Q: What is the target, and where does the binder sit?

A: It is an Hpt domain-containing protein from an unclassified Arthrobacter, possibly just one domain of it. The binder, a nanobody, sits on a mostly helical surface edged by loops. All structures and binding outcomes here are computed from models, not measured.

Q: These are the starting sequences, each numbered sequentially rather than by an antibody scheme.

Target: MRAVTVPERRRLPLVDRETLDRLQDHLDHPTAVRSFVLEFVQAWDERYLRLSTDIEQCNSVSALDAILSIKTTSTMVGAVRLAQLASGVEDLIRVDEFSAAAELLPRLNSCALETTEELLLGGEAASDEETPG

Binder: QVQLQESGGGLVQAGGSLRLSCAASGYIGDILLIGWYRQAPGKEREFVAAILSSGRPVYADSVKGRFTISRDNAKNTVYLQMNSLKPEDTAVYYCAALVDGGGTSNYWGQGTQVTVSS

Here is the predicted structure of the unmutated complex.
Amino acid sequence: MRAVTVPERRRLPLVDRETLDRLQDHLDHPTAVRSFVLEFVQAWDERYLRLSTDIEQCNSVSALDAILSIKTTSTMVGAVRLAQLASGVEDLIRVDEFSAAAELLPRLNSCALETTEELLLGGEAASDEETPG
Amino acid sequence: QVQLQESGGGLVQAGGSLRLSCAASGYIGDILLIGWYRQAPGKEREFVAAILSSGRPVYADSVKGRFTISRDNAKNTVYLQMNSLKPEDTAVYYCAALVDGGGTSNYWGQGTQVTVSS
């Protein structure tokens, strides 16, 4: 019997580089992507607190708005794992399962922190990767 | 890539029971949430039930009290026990999983037909 070998990194990346490239094209400025990234990083704690508060209070409309904002902004910066987790939380909010949604919040937060570190390191690597020949 | 294989569908009279199974394979990561959606002809897919990695089950209002979800962690298999079936439960049932680090939001199986006749 042959064991199936799965590559170590078959997981979705934390950040999709292709998405960042498309964002750069849309914004038409060399530093605009970095500004979007920094704003995403700076806003995370407030967004997370608002989401967790809305879920704790079982505020369906507000919780849905908060998680959709997280999903949208994550998608824009290429935070594909975070967007995936946000979609899972969204599904639970839509069926009013707030206790279950709350169980996913710690992983949502830790994923966001990993994502922001990757985004900031990628920014430093991008400055070193100016237009290659 | 995650593969989900459903089984257990079929034809049953109203008031009857069926048990669906979903086996997950082909992925090493953590399953955060796994469960069932269904789609009747001409309707959008709707959430039915799911179980979190903690073991917490969740159900749509339309199936509470009639359906029970359970998980065998050793086999990465989820079961949906469907009791007191109604004609409105007729649909293709899809297993879906939220996997940490997976592809899009959910992986979907091929679906298994459940038909409830009066």
């Amino acid at each position: 019997m042959r064991a199936v070998t799965v590559p170590e990194r078959r997981r979705l990346p934390l950040v999709d580089r292709e998405t960042l490239d498309r964002l750069q094209d849309h914004l038409d400025h060399p530093t605009a992507v970095r500004s979007f990234v920094l704003e995403f990083v700076q806003a995370w704690d407030e967004r997370y607190l608002r989401l967790s508060t809305d879920i704790e209070q079982c505020n369906s409309v507000s919780a849905l708005d908060a998680i959709l904002s997280i999903k949208t902004t994550s998608t824009m910066v290429g935070a594909v794992r975070l967007a995936q987790l946000a979609s899972g939380v969204e599904d639970l909010i839509r069926v009013d399962e707030f206790s279950a949604a709350a169980e996913l919040l710690p992983r949502l937060n830790s994923c966001a922190l990993e994502t922001t570190e990757e985004l900031l390191l990628g920014g430093e690597a991008a400055s070193d990767e100016e237009t290659p020949g | 890539q995650v593969q989900l294989q459903e089984s257990g569908g079929g034809l049953v009279q109203a008031g009857g029971s069926l048990r669906l199974s979903c086996a997950a394979s082909g992925y090493i990561g953590d399953i955060l949430l796994i469960g069932w959606y269904r789609q009747a002809p001409g309707k959008e897919r709707e959430f039915v039930a799911a179980i979190l990695s903690s073991g917490r089950p969740v159900y749509a209002d339309s199936v509470k009290g009639r359906f029970t979800i359970s998980r065998d962690n050793a086999k990465n298999t989820v079961y949906l026990q469907m009791n007191s079936l109604k004609p409105e439960d007729t649909a293709v049932y899809y297993c879906a999983a939220l996997v940490d680090g997976g592809g899009t939001s959910n992986y979907w199986g091929q679906g298994t037909q459940v038909t409830v006749s009066s």

What touches what at the outset?

A: The binder's framework meets target Asp91 and Val95, and its CDR2 loop meets Glu97, Ala100 and Glu103. Its CDR3 reaches Leu12, Gln84 and Arg107. Each round mutates the current lead, initially this starting binder.

Q: The first round changes CDR3 Gly101 to Thr and Gly102 to Arg. Gly101 shares a backbone hydrogen bond with target Leu12, which Gly102 grazes. How well does this variant bind?

A: Probably less well than before. The pose shifts and the Leu12 bond goes; Thr101 only brushes target Arg81, and Arg102 finds no steady partner. The loop may need glycine's flexibility here, or tolerate added positive charge poorly near the target's arginines.

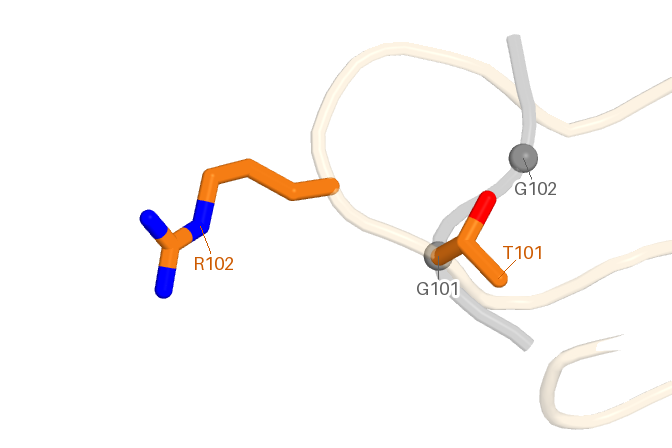
Gly101 to Thr and Gly102 to Arg, with the old binder overlaid on the new pose, old side chains gray and new ones orange; target residues, blue in other close-ups, are too distant to draw. The close-ups each come from a single predicted structure, whose polar contacts are dashed; the text goes by what most predictions agree on, which may be fewer bonds.

Q: In CDR1, Tyr27 brushes target Arg10 and Leu33 brushes Leu92. Can I order Tyr27 to Gln with Leu33 to Arg without worrying about losing binding?

A: No, predicted binding drops sharply. No reliable pose emerges, so contacts cannot explain it. A long, charged arginine may fit badly beside the target's hydrophobic Leu92, but either mutation could be responsible.

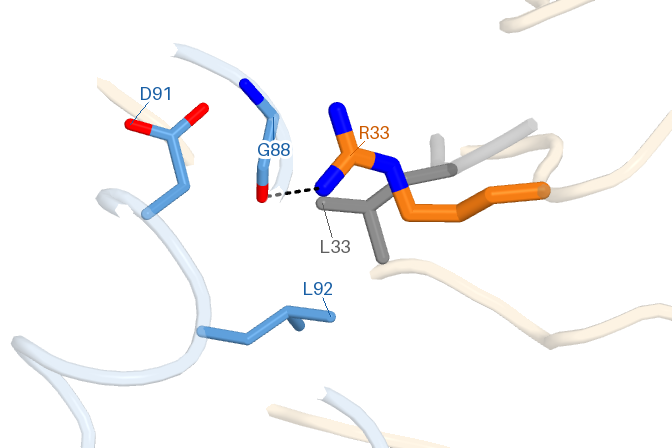
Leu33 to Arg, with target Gly88, Asp91 and Leu92.

Q: Ser54 hydrogen-bonds to target Glu103, and Asp100 forms a salt bridge with target Arg107. Give me a call on Ser54 to Thr with Asp100 to Trp: keep, cut or indifferent?

A: Cut; predicted binding worsens. Thr54 preserves the hydrogen bond, while Trp100 rests against target Leu85, Arg107 and Cys111 in a shifted pose. The added packing apparently fails to repay the lost charge pair.

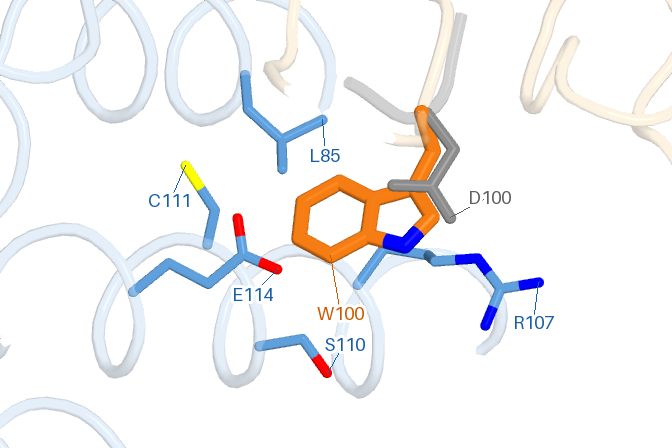
Asp100 to Trp, with the old binder overlaid on the new pose, near target Leu85, Arg107 and Cys111.

Q: Val58 in CDR2 lies against target Glu97, while Asn106 in CDR3 has no stable partner. Does Val58 to Ala with Asn106 to Thr enhance affinity?

A: Yes, predicted affinity is enhanced, and this becomes the current lead. Ala58 still meets Glu97, and Thr106 hydrogen-bonds to target Gln84. The pose shifts, adding packing between binder Tyr37 and target Asp91. The smaller alanine may let the binder settle while threonine anchors CDR3, though their shares cannot be separated.

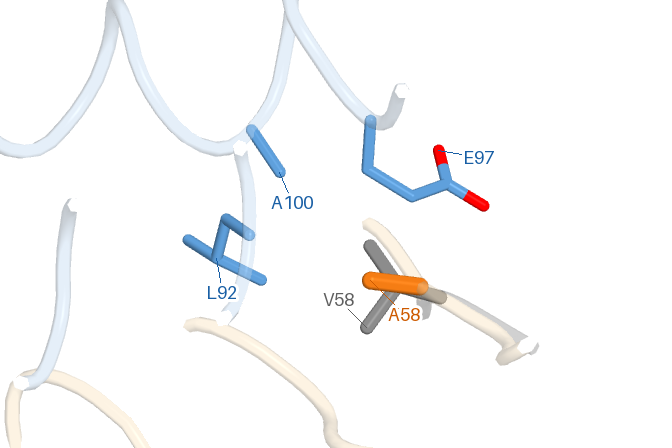
Val58 to Ala, with target Leu92, Glu97 and Ala100.

Q: Ser53 makes no lasting contact, and Thr104 leans on target Leu85. Were the binder to carry Ser53 to Gly and Thr104 to Ile, how would it fare?

A: Likely better than the current lead, which it replaces. Ile104 spans target Arg81, Leu85 and Arg107, plausibly because a larger hydrophobic side chain suits leucine and the nonpolar stems of arginines. Gly53 only skims target Glu103, but its flexibility may help neighboring Ser54, which gains a backbone hydrogen bond to that glutamate.

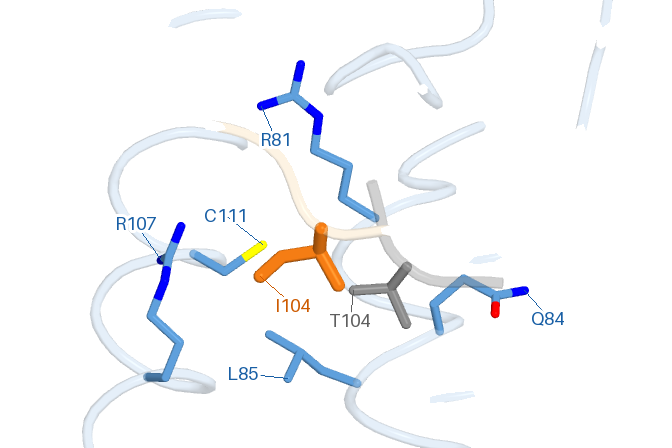
Thr104 to Ile, with target Arg81, Leu85 and Arg107.

Q: Ser54 now bonds to target Glu103 through backbone and side chain, and Thr106 bonds to Gln84. Would Ser54 to Arg with Thr106 to Tyr compromise the binder's hold?

A: Unlikely; the predicted hold stays about the same, and the lead is unchanged. Arg54 rests on Glu103 without a salt bridge. Tyr106 makes a backbone hydrogen bond to Gln84 and covers target Gly88, so new packing may offset the lost bonds.

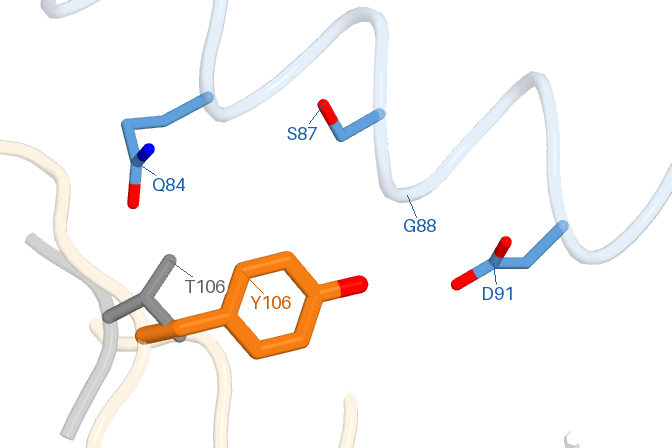
Thr106 to Tyr, with target Gln84, Gly88 and Asp91.

Q: Leu98 sits against target Gln84 and Leu85, and Asp100 pairs with Arg107. After Leu98 to Gln and Asp100 to Ser, how well does it bind?

A: Probably far less well. Gln98 bonds to the backbone of Gln84 but stops covering Leu85, and Ser100 hardly reaches Arg107. Binder Ile104 also loses target Arg81 and Arg107. Giving up hydrophobic cover and a salt bridge together seems to loosen the center of CDR3.

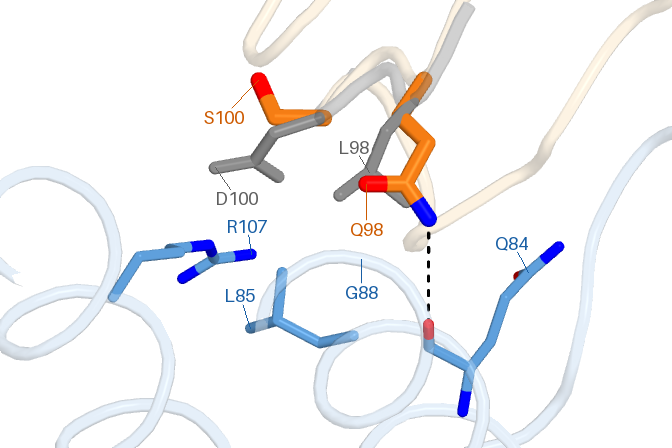
Leu98 to Gln and Asp100 to Ser, with target Gln84, Leu85 and Arg107.

Q: Ala58 touches target Glu97, and Ser105 hydrogen-bonds to the backbone of target Arg10. Can I safely order Ala58 to Val with Ser105 to Pro?

A: No, binding likely drops. Pro105 loses that bond and just grazes target Leu12. Val58 adds contact with target Leu92, but binder Phe47 loses it, and binder Leu52 leaves target Leu104. Valine may crowd its neighbors, or proline may constrain CDR3.

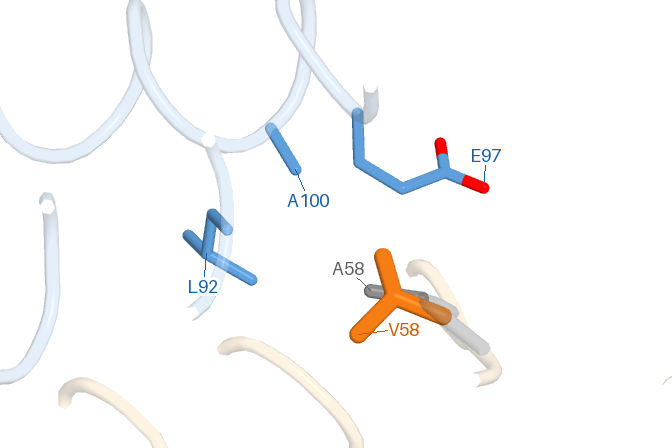
Ala58 to Val, with target Leu92, Glu97 and Ala100.

Q: Pro57 skims target Glu97, while Ile104 covers Arg81, Leu85 and Arg107. What is your call on Pro57 to Leu with Ile104 to Val?

A: Indifferent; predicted binding is flat, so neither is carried forward. Leu57 remains peripheral. Val104 gives up Arg81 but retains Leu85 and Arg107, suggesting that a shorter branched hydrophobe can do much the same job.

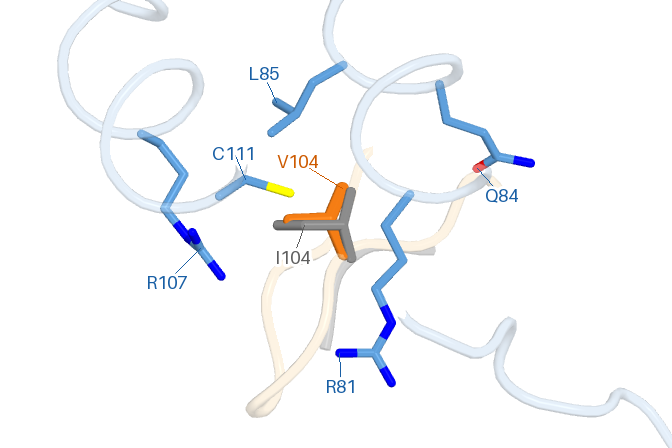
Ile104 to Val, with target Arg81, Leu85 and Arg107.

Q: Ser54 bonds to target Glu103, and Ser105 to the Arg10 backbone. Does Ser54 to Lys with Ser105 to Asp raise affinity?

A: No, computed affinity is comparable, and the lead stays. Lys54 lies against Glu103 without bonding to it. Asp105 forms a salt bridge with target Arg9 and touches Leu12, which may merely compensate for the hydrogen bonds both serines supplied.

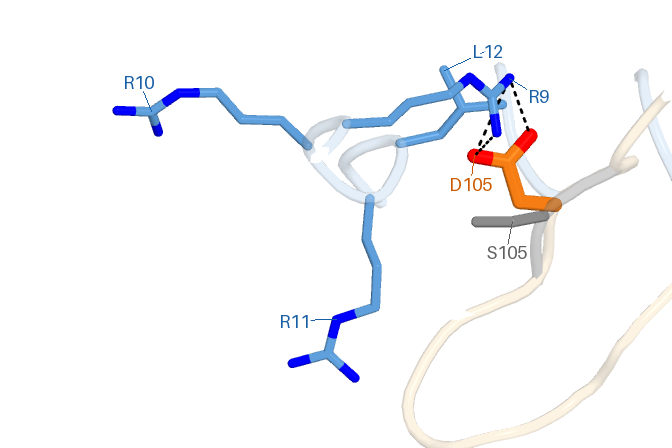
Ser105 to Asp, with target Arg9, Arg10 and Leu12.

Q: Arg56 contacts target Ser99 and Ala100 and forms a salt bridge with Glu103; Tyr107 grazes target Arg9 and Arg10. How would Arg56 to Thr with Tyr107 to Asp fare?

A: Likely on par with the current lead, which remains. Thr56 keeps Ala100 and hydrogen-bonds to Glu103, so a neutral donor seems adequate there. Binder Asp107 only brushes Arg10, forming no charge pair.

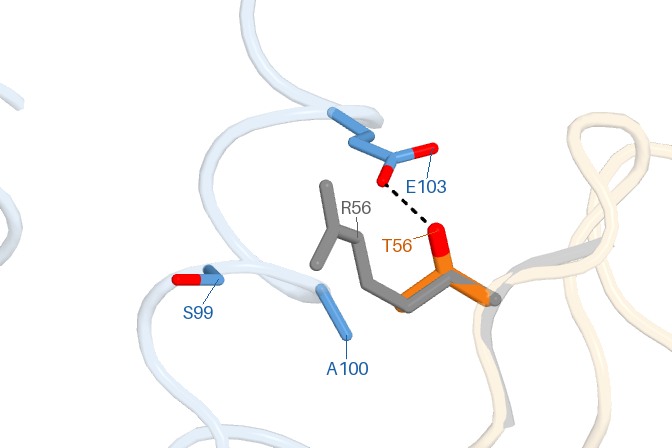
Arg56 to Thr, with target Ser99, Ala100 and Glu103.

Q: Gly102 now makes a backbone hydrogen bond to target Arg81, and Ser105 bonds to Arg10. Would Gly102 to Met with Ser105 to Gly weaken the hold?

A: Unlikely; the modeled hold is about the same, and the lead stands. Met102 skims target Arg11 and Arg81, while Gly105 has no steady partner. Both bonds vanish, suggesting that these contacts contribute little.

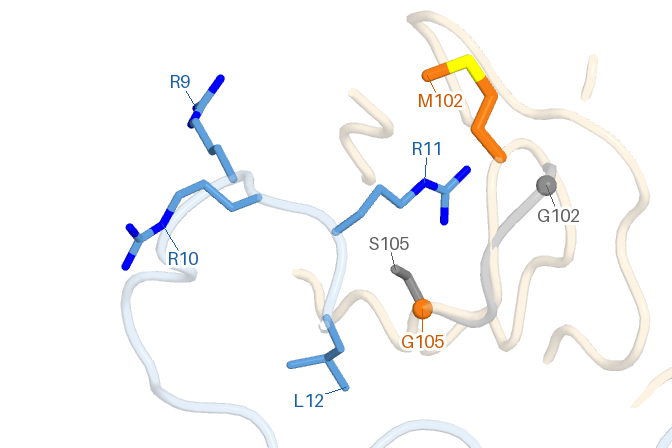
Gly102 to Met and Ser105 to Gly, with target Arg9, Arg10, Arg11 and Leu12.

Q: Leu98 covers target Gln84 and Leu85, and Asp100 has its salt bridge to Arg107. After Leu98 to Ile and Asp100 to Tyr, how well does it bind?

A: Probably much less well. Ile98 keeps only Leu85, Tyr100 touches Arg107 without a charge pair, and binder Thr106 loses its bond to Gln84. Binder Asp30 picks up a salt bridge to Arg107, apparently a poor substitute. Every replacement of Asp100 so far accompanies a predicted loss, though always alongside another mutation.

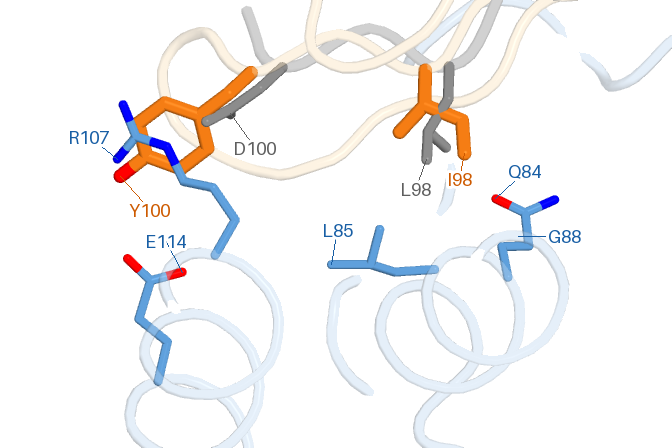
Leu98 to Ile and Asp100 to Tyr, with target Gln84, Leu85 and Arg107.

Q: Leu52 rests on target Ala100, Glu103 and Leu104; binder Ile104 rests on Arg81, Leu85 and Arg107. Can I order Leu52 to Val with Ile104 to Tyr without losing binding?

A: No, expect a drop. Val52 no longer reaches target Leu104, and Tyr104 trades Arg107 for Cys111. Valine may be too short for its spot, or the ring may fit worse than a compact hydrophobe.

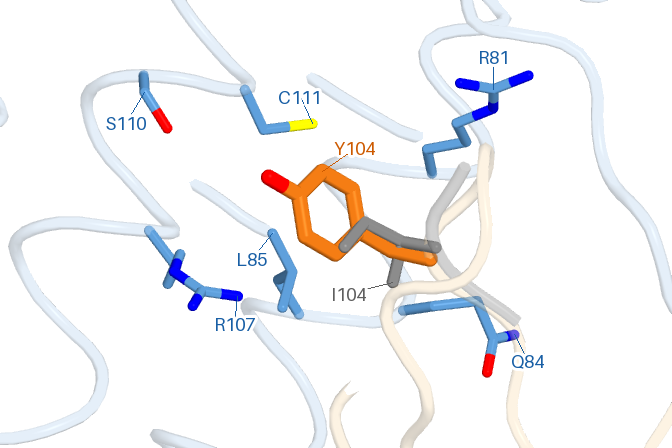
Ile104 to Tyr, with target Arg81, Leu85, Arg107 and Cys111.

Q: Ser54 bonds to target Glu103, and Gly101 now just grazes Arg11. Keep, cut or indifferent on Ser54 to Tyr with Gly101 to Asp?

A: Indifferent; predicted binding is level, so the lead stays. Tyr54 makes only slight contact with Glu103, as does Asp101 with Arg11. With arginine, lysine and tyrosine all tolerated at position 54, serine's bonds look dispensable, and position 101 need not be glycine in this lead.

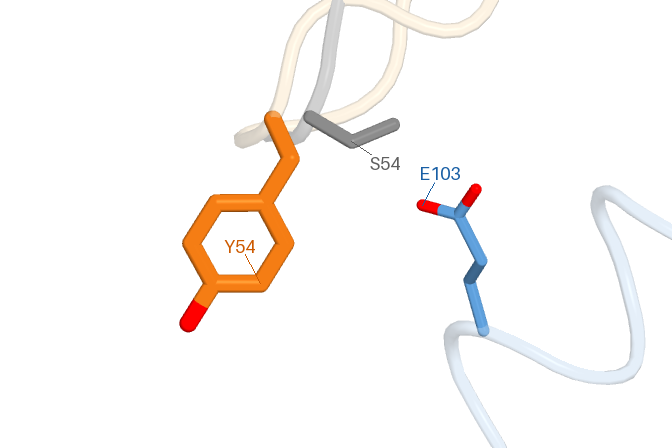
Ser54 to Tyr, with target Glu103.

Q: Leu32 lightly touches target Leu85, Leu104 and Arg107, and Gly53 skims Glu103. Does Leu32 to Ser with Gly53 to Lys enhance affinity?

A: No, predicted affinity is diminished. Ser32 retains only a faint touch on Leu104, and Lys53 forms no salt bridge with Glu103. Such small contact changes explain little; lost hydrophobic bulk or lost glycine flexibility could matter.

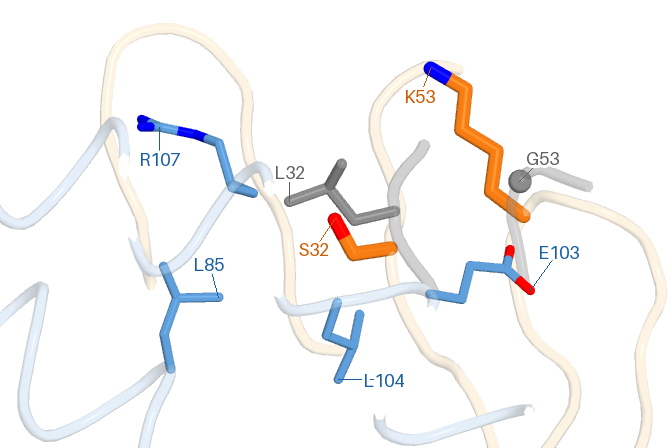
Leu32 to Ser and Gly53 to Lys, with target Leu85, Glu103, Leu104 and Arg107.

Q: Which design comes out best overall?

A: The lead from the fifth round, carrying Ser53 to Gly, Val58 to Ala, Thr104 to Ile and Asn106 to Thr. It is predicted to bind far better than the start, with a confidently modeled interface.

Final binder: QVQLQESGGGLVQAGGSLRLSCAASGYIGDILLIGWYRQAPGKEREFVAAILGSGRPAYADSVKGRFTISRDNAKNTVYLQMNSLKPEDTAVYYCAALVDGGGISTYWGQGTQVTVSS

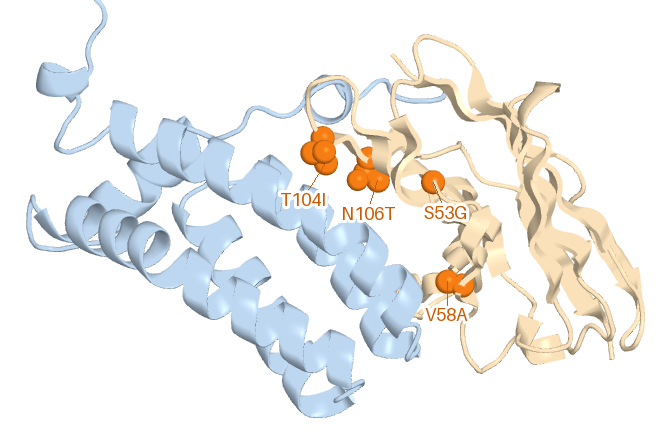
The whole final complex, target pale blue and binder pale orange, with side chains that differ from the start as orange spheres.

Q: What does this target want from a binder?

A: Mutations come in pairs, so individual preferences are inferences. In CDR3, the predictions favor Leu98 and a branched hydrophobe at 104 over target Leu85, the negative charge of Asp100 against Arg107, and a residue at 106 that can hydrogen-bond to Gln84.

In CDR2, they favor Leu52 reaching target Leu104, small residues at 53 and 58, and arginine or a neutral donor at 56 for Glu103. Framework Tyr37 and Phe47, never mutated, cover the target's Asp91, Leu92 and Val95, while framework Lys64 pairs with Glu97.

Binder positions 54, 57 and 107 look permissive, as does 105 apart from proline. The predictions argue most against replacing Leu98 and Asp100 together, and against combining Gln27 with Arg33. They also discourage aromatic rings at 100 or 104 and polar replacements for the CDR1 leucines.